Scientist: Which surface does this antibody Fv cover on the target, a RelE/StbE family addiction module toxin from the Terrabacteria group?

The target sequence is: MHKLRINPMATEDLIEIRDYIMKELENPTAAVNVVRKIIESYEQLKEFPMLGVDLSTKVNVQTDFRYLVSGSYIVFYQADNESVSIYRILYARRDYLKILFPNEVDID

The starting Fv is: VH: QVQLVQSGAEVKKPGSSVKVSCKASGYTFTSYSMSWVRQAPGQGLEWIGGILTLLGEPNYNAKFQGRVTITVDKSTTTAYMELSSLRSEDTAVYFCARYLPDPSESGMDVWGQGTTVTVSS VL: DIQMTQSPSSLSASVGDRVTITCKASQSIGKVLAWYQQKPGKAPKFLIYAASSLESGVPDRFSGSGSGTDFTLTISSLQPEDFATYFCQQLFRETTTFGQGTKLEIK

A model of the two together, with the target as the first chain:
């Protein structure tokens, strides 16, 4: 099994997702359930680190990122022979290229 | 000027397939997800599915799962919806509509003109 | 799936009237509700997001309110161009659903 590492920015992303659903959508039960589902989805990467899709096949930027879709959220991660690093967890319909690669403007 | 222009009306026989196109212009195509919604004559709006235009990841209403395929071509900024095994109750106007990208502003802000699909013997 | 029920199904009103249309969700959707206007033969037009926020270019006679399961769309002084069918939509779940519509007709 690979060691699972959570980047501090991904931890902040989870907190922001929870807080958004609790505060702006006024639904604390959904907030807990959404966060739990996201965590359950990336916990699989300890056993199946290549489960996600290679982001480089989808964008015009050189990257080692892979991604998993969990409901309305995307988990961006990297994997090597020993570990999986959860990098960001972002809303799926957001313009996440500007968030992931802030110094580059991509057409695709 | 943000615009979604759909392919023309189609008349189909039961059991066949239809593929409707939706050409986007006037904005960055990959910054907005795309949705497909239909409206049967005299009826309300029914969501078919959507697609993340950047990643090409579709999601479908369970009612249509197995019969619908939603795709995008980023080079032509065009979304497609293909519905197979057509039945008479699939007769409807089919719309594409883009999603707003900010979760605090959820909605479908720009719609195509609609494509009438008629399924008859 | 979350069901959205609108009332009334249809409504007759005169120019200048104050009109209220309601939308009820089968479970809480917080504020994740949009309103649309549709005229015959046309695509829906986006009016309101987040239950109460007006889309750019929508006249301020339109207003929305509500949270949880009960929502309203109000037109404070009805104009001739407001005669249309109105739909609510929840975008809280991945499977988004629309209300059945409320037809607003001239009296």
């Amino acid at each position: 099994m690979h060691k699972l590492r959570i980047n501090p920015m991904a931890t902040e992303d989870l907190i922001e997702i929870r807080d958004y659903i609790m505060k702006e959508l006024e639904n604390p039960t959904a907030a807990v359930n959404v966060v739990r589902k996201i965590i359950e989805s990336y916990e699989q990467l300890k056993e199946f680190p290549m489960l996600g899709v290679d982001l480089s096949t989808k964008v015009n930027v050189q990257t080692d990122f892979r991604y998993l879709v969990s409901g309305s959220y995307i988990v961006f991660y990297q994997a090597d022979n020993e570990s999986v690093s959860i990098y960001r967890i972002l809303y799926a319909r957001r313009d996440y290229l500007k968030i992931l690669f802030p110094n580059e403007v991509d057409i695709d | 000027q943000v615009q979604l222009v759909q392919s023309g009306a189609e008349v189909k026989k039961p059991g066949s397939s239809v593929k409707v196109s939706c050409k986007a212009s006037g904005y960055t195509f990959t910054s907005y997800s795309m949705s497909w919604v239909r409206q049967a004559p005299g009826q309300g709006l029914e969501w078919i599915g959507g697609i993340l235009t950047l990643l090409g990841e579709p999601n479908y209403n369970a009612k249509f799962q197995g019969r619908v395929t939603i795709t995008v071509d980023k080079s032509t900024t065009t979304a497609y919806m293909e519905l197979s095994s057509l039945r008479s109750e699939d007769t409807a106007v089919y719309f594409c509509a883009r999603y707003l990208p900010d979760p605090s502003e959820s909605g479908m802000d720009v719609w195509g003109q609609g494509t009438t699909v008629t399924v008859s013997s | 799936d979350i069901q959205m029920t609108q009332s009334p199904s249809s409504l007759s009103a005169s120019v200048g009237d104050r009109v209220t249309i309601t939308c009820k969700a089968s479970q809480s959707i917080g504020k994740v509700l949009a309103w649309y206007q549709q005229k015959p033969g046309k695509a829906p037009k986006f009016l309101i997001y987040a239950a109460s926020s007006l889309e750019s270019g929508v006249p301020d006679r339109f207003s929305g309110s509500g949270s949880g399961t009960d929502f309203t769309l109000t037109i404070s002084s009805l104009q001739p161009e407001d005669f249309a069918t109105y739909f609510c939509q929840q975008l809280f779940r991945e499977t988004t659903t629309f209300g059945q519509g409320t037809k607003l007709e001239i009296k």

Colleague: It covers a patch of helices, strands and loops, where exposed hydrophobic side chains lie among charged ones. All the structures and outcomes here are computed predictions, and none is a measurement.

Binder residues carry HC for the heavy chain or LC for the light chain, and unprefixed residues belong to the target. Numbering is sequential along each chain. CDR-H2 rests against Y67, Y96 and L97, CDR-H3 reaches Y20, Y91 and R93, and the LC covers the area around L25.

Scientist: What happens with HC Y99G + HC S106E?

Colleague: That mutant scores below the starting design, which remains the parent sequence. Both positions are in CDR-H3, where HC Y99 lies against R93 and HC S106 grazes Y91 and R93. The mutant cannot be placed reliably on the target, so its contacts are unknown. Removing the side chain beside R93 may hurt, but the two replacements cannot be judged separately.

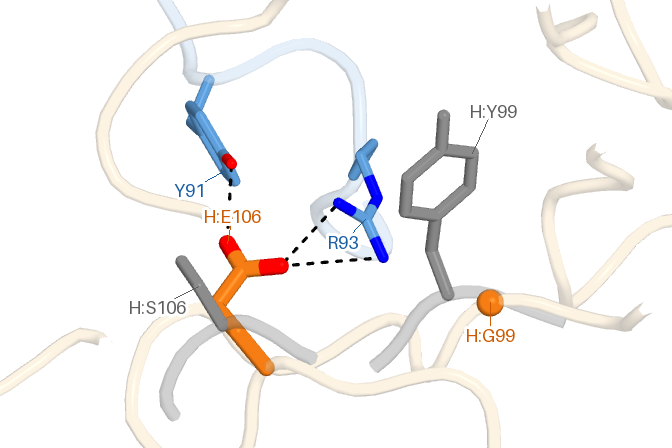
HC Y99G + HC S106E beside target Y91 and R93, with old side chains in gray, new ones in orange and target residues in blue. Throughout, dashed lines are the polar contacts of just the one model drawn; the description keeps to bonds found in a majority of the models.

Scientist: And LC L91S + LC E94S, in CDR-L3?

Colleague: Predicted affinity is far higher, and this becomes the parent sequence. LC L91 hardly reaches R93, whereas serine hydrogen-bonds to it. LC S94 keeps the contact with G71 and adds backbone hydrogen bonds to S72 and R93. Elsewhere, LC S28 gains bonds to N27. A small polar group plausibly suits the arginine better than leucine does, though the credit belongs to the pair.

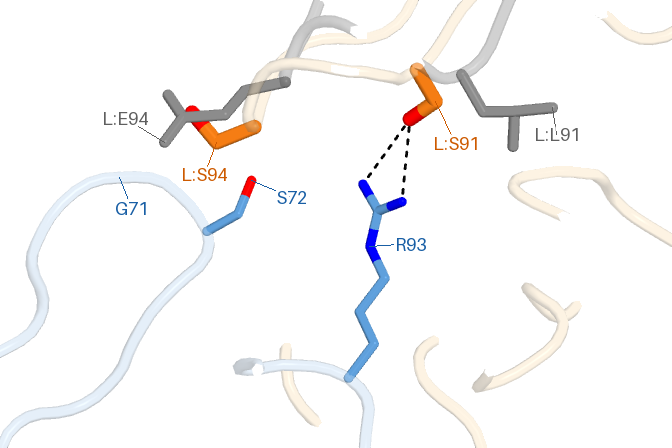
LC L91S + LC E94S with target G71, S72 and R93.

Scientist: How does LC S28N + LC I29S fare?

Colleague: It is a poorer predicted binder than the parent sequence. In CDR-L1, the asparagine keeps the backbone bond to N27, but its side chain bonds to the E26 backbone instead of N27. LC position 29 only brushes the target either way. LC K31 loses its bonds to the backbone of E24 and L25, suggesting that the loop sits differently.

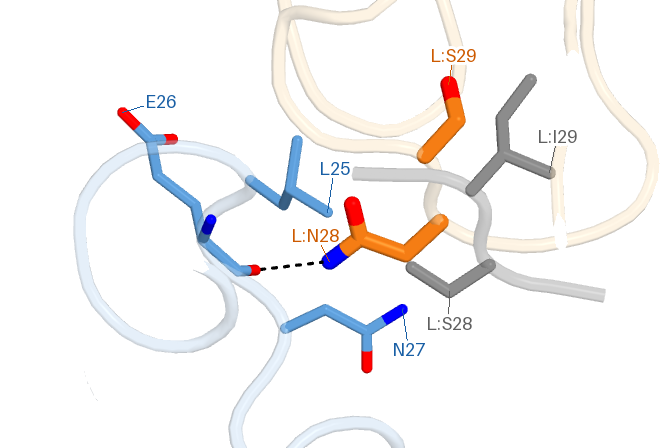
LC S28N + LC I29S near target L25, E26 and N27.

Scientist: What about HC S106G + LC R93F + LC S94E?

Colleague: This scores above the parent sequence, and all three replacements carry forward. LC R93 holds a positive charge close to K37. Phenylalanine removes that charge, settles against L25 and A30, and bonds to S72 through its backbone. The restored LC E94 forms a salt bridge with K37, while HC G106 makes no lasting contact. Better charge matching and hydrophobic cover probably help, but no single replacement is isolated.

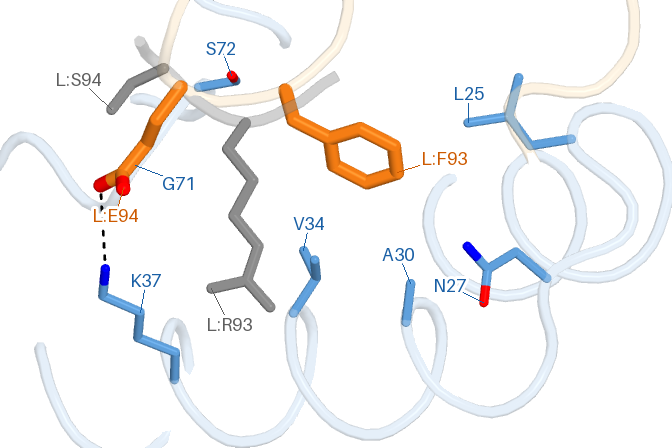
LC R93F + LC S94E with target L25, A30, K37, G71 and S72.

Scientist: What does LC F92V do on its own?

Colleague: It gives a better predicted binder, which becomes the parent sequence. The phenylalanine touches Y20, I21, L25 and Y91, with backbone bonds to S72 and Y91, and valine retains only L25. However, neighbouring LC F93 now reaches I21, and the HC P103 backbone bonds to Y20. The smaller side chain may let the surrounding residues fit more comfortably.

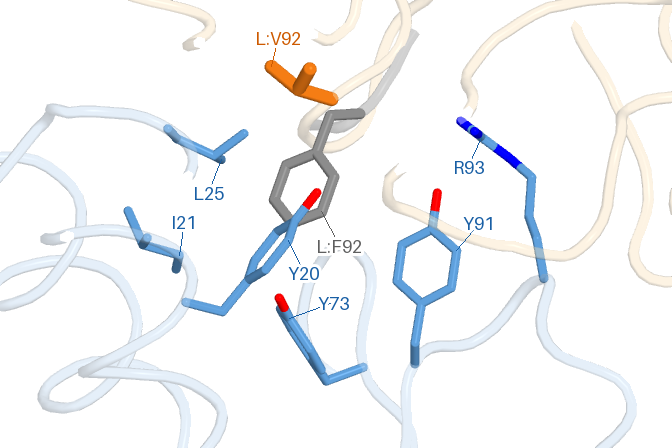
LC F92V among target Y20, I21, L25 and Y91.

Scientist: How about HC L52M + HC Y99W + LC S28F?

Colleague: Predicted affinity is far lower. In CDR-H2, methionine keeps A92 but trades R93 for V69 and I74. Tryptophan lies against R93 as tyrosine does. LC F28 still touches E26 but lacks the hydroxyl that bonds to the L25 and E26 backbone. Hydrogen bonds from other residues to D95, E26 and R93 also disappear, so the added bulk may disturb several polar contacts.

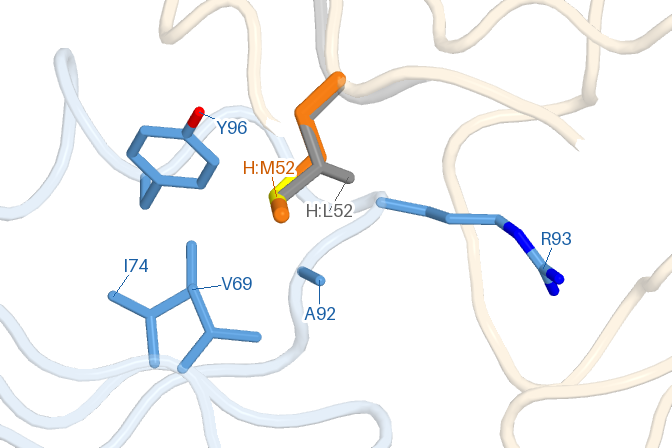
HC L52M with target V69, I74, A92 and R93.

Scientist: Where does HC S31G + HC L54P land?

Colleague: About level with the parent sequence, which stays. Glycine in CDR-H1 gives up the hydrogen bond to D95, and proline in CDR-H2 keeps Y96 and L97 but loses V59. New contacts may compensate, including a salt bridge from framework residue HC K74 to D108.

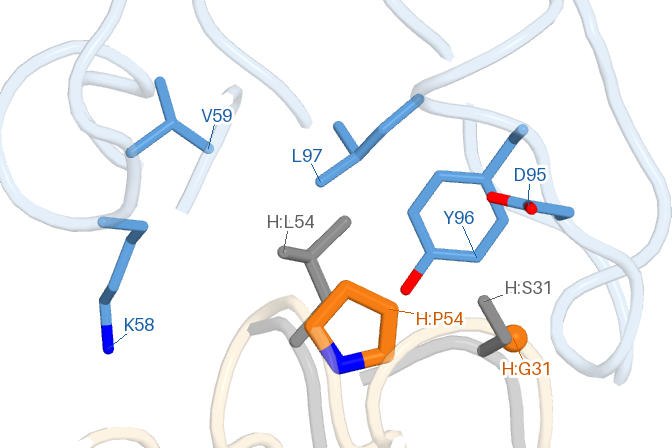
HC S31G + HC L54P beside target V59, D95, Y96 and L97.

Scientist: And HC Y99L alone?

Colleague: Predicted affinity is essentially unchanged, so the parent sequence keeps its tyrosine. Leucine also rests against R93, although HC S33 and HC L52 lose touch with that arginine and the bond to D95 goes. The aromatic ring appears dispensable.

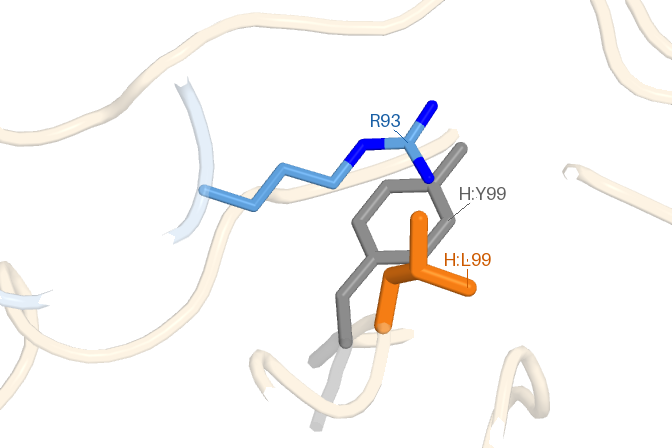
HC Y99L next to target R93.

Scientist: What comes of HC P101A + HC S104I + LC I29E?

Colleague: The mutant scores far below the parent sequence. In CDR-H3, alanine contacts R93 more fully than proline does, while the other two positions remain at the fringe. HC S31 loses D95, and HC S33 and HC L52 lose R93. Those same losses are tolerated with HC Y99L, so the contacts do not explain the drop. Proline may help hold the loop's shape.

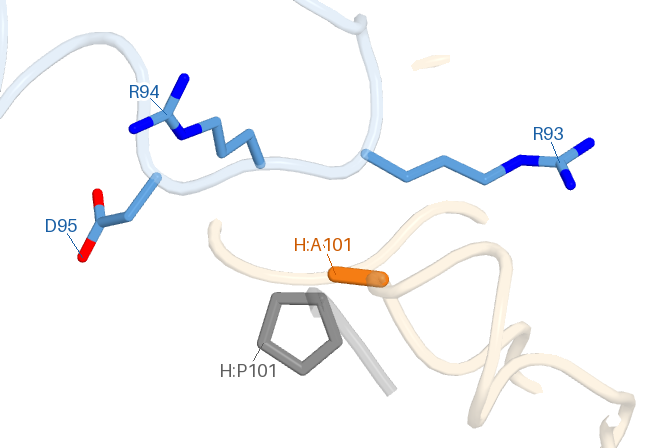
HC P101A with target R93, R94 and D95.

Scientist: What is the result for HC P101D + LC G30W?

Colleague: A far poorer predicted binder. In the parent sequence, HC P101 skims Y91, R93 and R94, and LC G30 in CDR-L1 makes a backbone-to-backbone hydrogen bond with L25. No trustworthy arrangement emerges for the mutant. Tryptophan might obstruct that close approach, or losing proline might reshape CDR-H3.

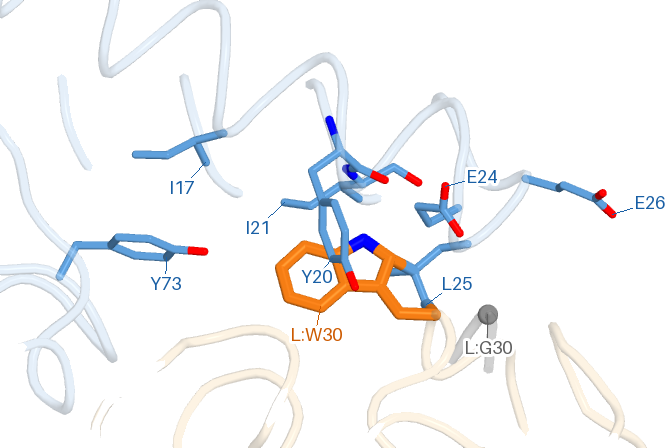
LC G30W with target Y20, I21, E24, L25 and E26.

Scientist: How does LC S28N + LC S91D + LC E94F compare?

Colleague: Its predicted affinity is lower. LC D91 exchanges the serine's hydrogen bonds to R93 for a salt bridge, and LC F94 lies against S72, A92 and R93 instead of G71. Meanwhile LC N28 loses the hydrogen bonds to L25, E26 and N27, and LC Q27 and LC F93 each lose a bond too. The new contacts apparently fail to repay those losses.

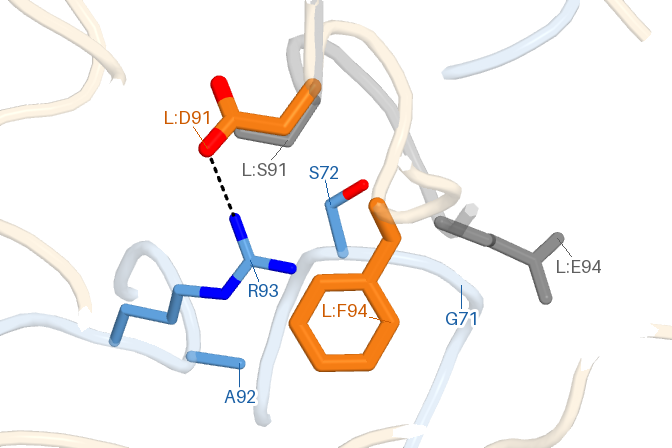
LC S91D + LC E94F beside target G71, S72, A92 and R93.

Scientist: What about HC S104R?

Colleague: It scores about the same as the parent sequence and is not kept. Serine only grazes Y20, while arginine reaches E24 to form a salt bridge. At an interface edge, such a pairing may only just repay the cost of displacing water and ordering a long side chain.

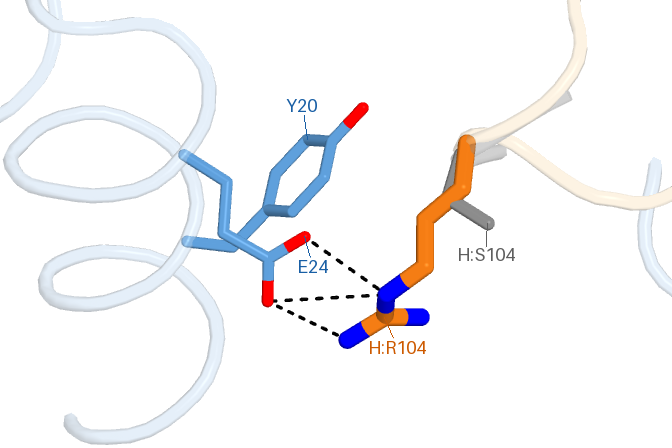
HC S104R near target Y20 and E24.

Scientist: And HC Y99N + HC S104D?

Colleague: Predicted affinity holds roughly steady, and the parent sequence stays. Asparagine maintains the contact with R93, and aspartate gains a hydrogen bond to Y20. HC S33 now bonds to R93, but the LC S91 backbone stops doing so and HC S31 loses D95. Gains and losses seem to balance.

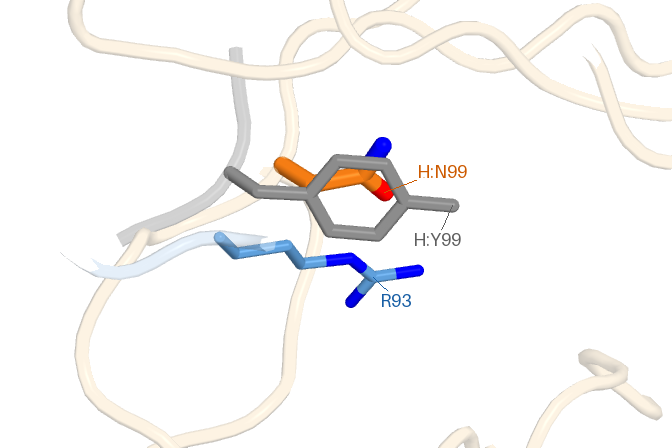
HC Y99N beside target R93.

Scientist: What happens with HC L55I + LC K31R + LC V32F?

Colleague: That scores far below the parent sequence. Isoleucine still meets K58, Y67 and Y96 but loses the leucine's backbone bond to K58. In CDR-L1, arginine turns a faint contact with E24 into a salt bridge, and phenylalanine extends beyond L25 to Y20 and E24. HC P103 loses its bond to Y20. Crowding there or altered branching in CDR-H2 could be responsible.

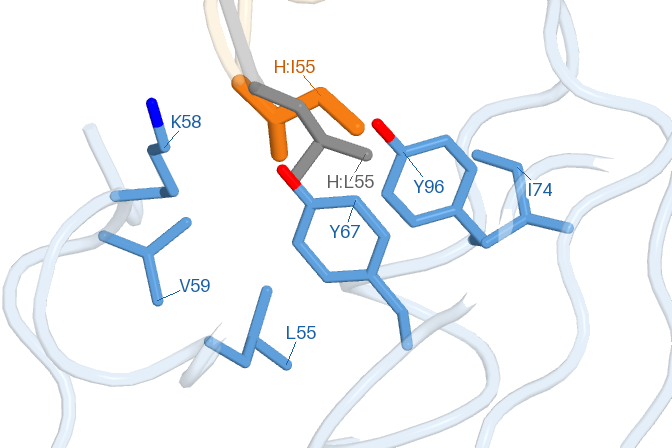
HC L55I with target K58, Y67 and Y96.

Scientist: How does HC Y99L + HC S104R + HC G106E do?

Colleague: It is a comparable predicted binder, so nothing carries forward. Leucine stays against R93, and arginine only brushes Y20 and E24. Where glycine has no lasting contact, glutamate bonds to Y91 and forms a salt bridge with R93. Losing the contacts of HC S31 with D95 and HC L52 with R93 may offset that.

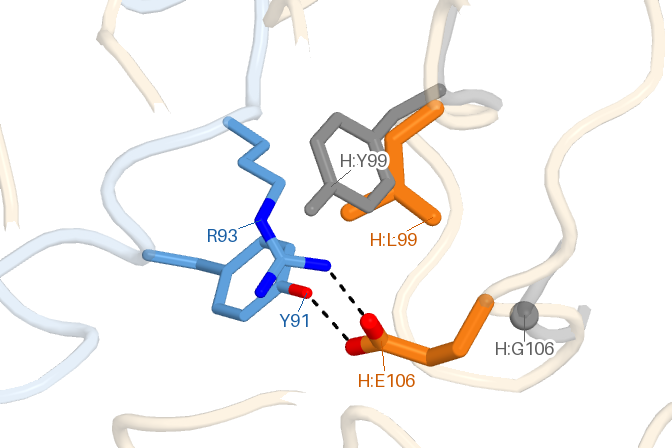
HC Y99L + HC G106E with target Y91 and R93.

Scientist: What about HC Y99D + HC G106H + LC S53N?

Colleague: The mutant scores on a par with the parent sequence, which is retained. Aspartate preserves the R93 contact, histidine adds a hydrogen bond to Y91, and LC position 53 in CDR-L2 stays clear of the target. Bonds to D95, R93 and S72 are lost elsewhere, perhaps cancelling the gain.

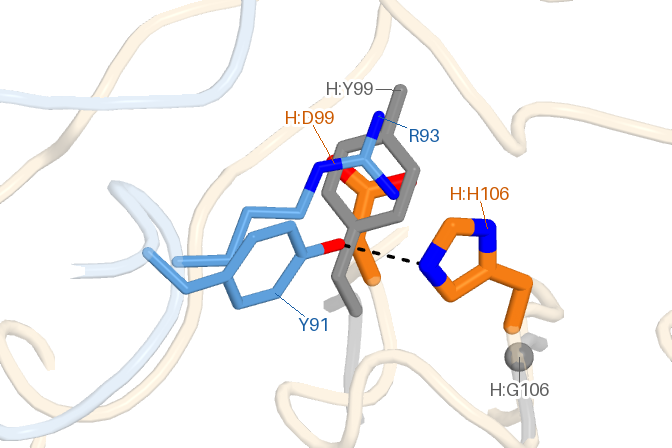
HC Y99D + HC G106H near target Y91 and R93.

Scientist: And HC L55F + HC P101D + LC Q27I?

Colleague: Predicted affinity is far lower. In the parent sequence, HC L55 nestles among K58, Y67 and Y96, HC P101 skims the loop around R93, and LC Q27 in CDR-L1 hydrogen-bonds to N27. The mutant's placement is too uncertain to describe new contacts. A ring may crowd the leucine's site, isoleucine cannot make a side-chain hydrogen bond, and the proline is gone again. Any of these could contribute.

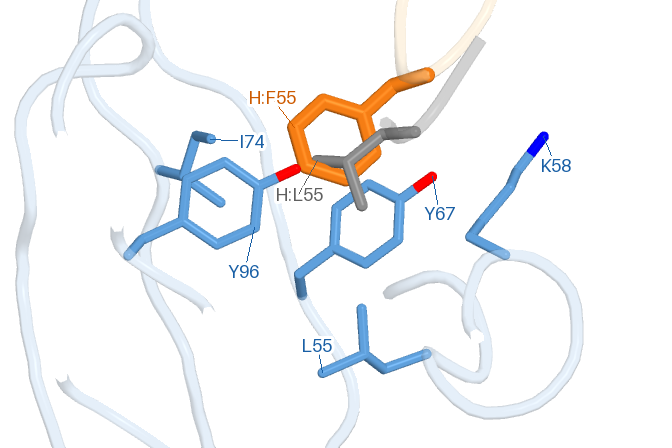
HC L55F among target K58, Y67, I74 and Y96.

Scientist: Which design is best overall?

Colleague: The one carrying HC S106G + LC L91S + LC F92V + LC R93F, with LC E94 as at the start. Its predicted affinity is far higher than the starting design's, and its interface is modelled with confidence.

Its sequence is: VH: QVQLVQSGAEVKKPGSSVKVSCKASGYTFTSYSMSWVRQAPGQGLEWIGGILTLLGEPNYNAKFQGRVTITVDKSTTTAYMELSSLRSEDTAVYFCARYLPDPSEGGMDVWGQGTTVTVSS VL: DIQMTQSPSSLSASVGDRVTITCKASQSIGKVLAWYQQKPGKAPKFLIYAASSLESGVPDRFSGSGSGTDFTLTISSLQPEDFATYFCQQSVFETTTFGQGTKLEIK

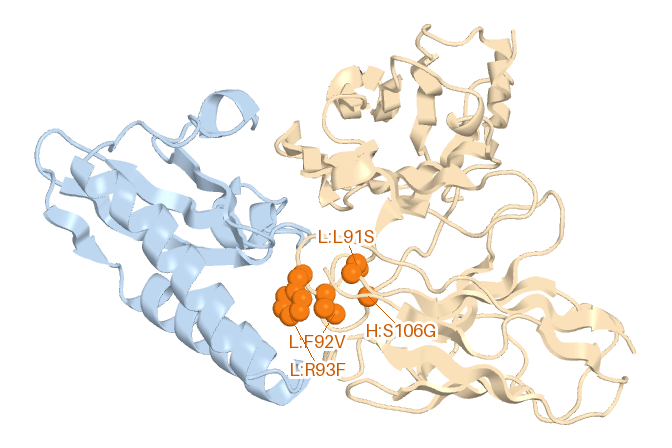
The whole final complex, with the target in pale blue, the binder in pale orange and side chains that differ from the start as orange spheres.

Scientist: So what does this target want from a binder?

Colleague: The predictions favor well-fitted hydrophobic cover around L25. LC F93 spans I21, L25, A30 and V34, supported by valines at LC positions 32 and 92. Valine over phenylalanine at LC position 92 is the only improvement traced to a single replacement. Around that patch they favor small hydrogen-bonding residues: LC S28 and LC G30 along L25 to N27, and LC S91 against R93.

On the HC side, leucines at positions 52, 54 and 55 cover A92, Y96, L97 and Y67, with HC E57 bonding to Y67. HC position 99 accepts tyrosine, leucine, asparagine or aspartate against R93, although the mutant with glycine there scores below its parent sequence. HC positions 104 and 106 can accommodate charged residues, but extra salt bridges there bring no clear gain.

The predictions argue against replacing HC P101, reshaping HC L55, adding aromatic bulk at LC positions 28, 30 or 32, and placing a positive charge near K37. Each of those cautions is inferred from mutants with several replacements. Overall, they favor side chains that fit together and preserve the surrounding hydrogen bonds over ones that simply touch more of the target.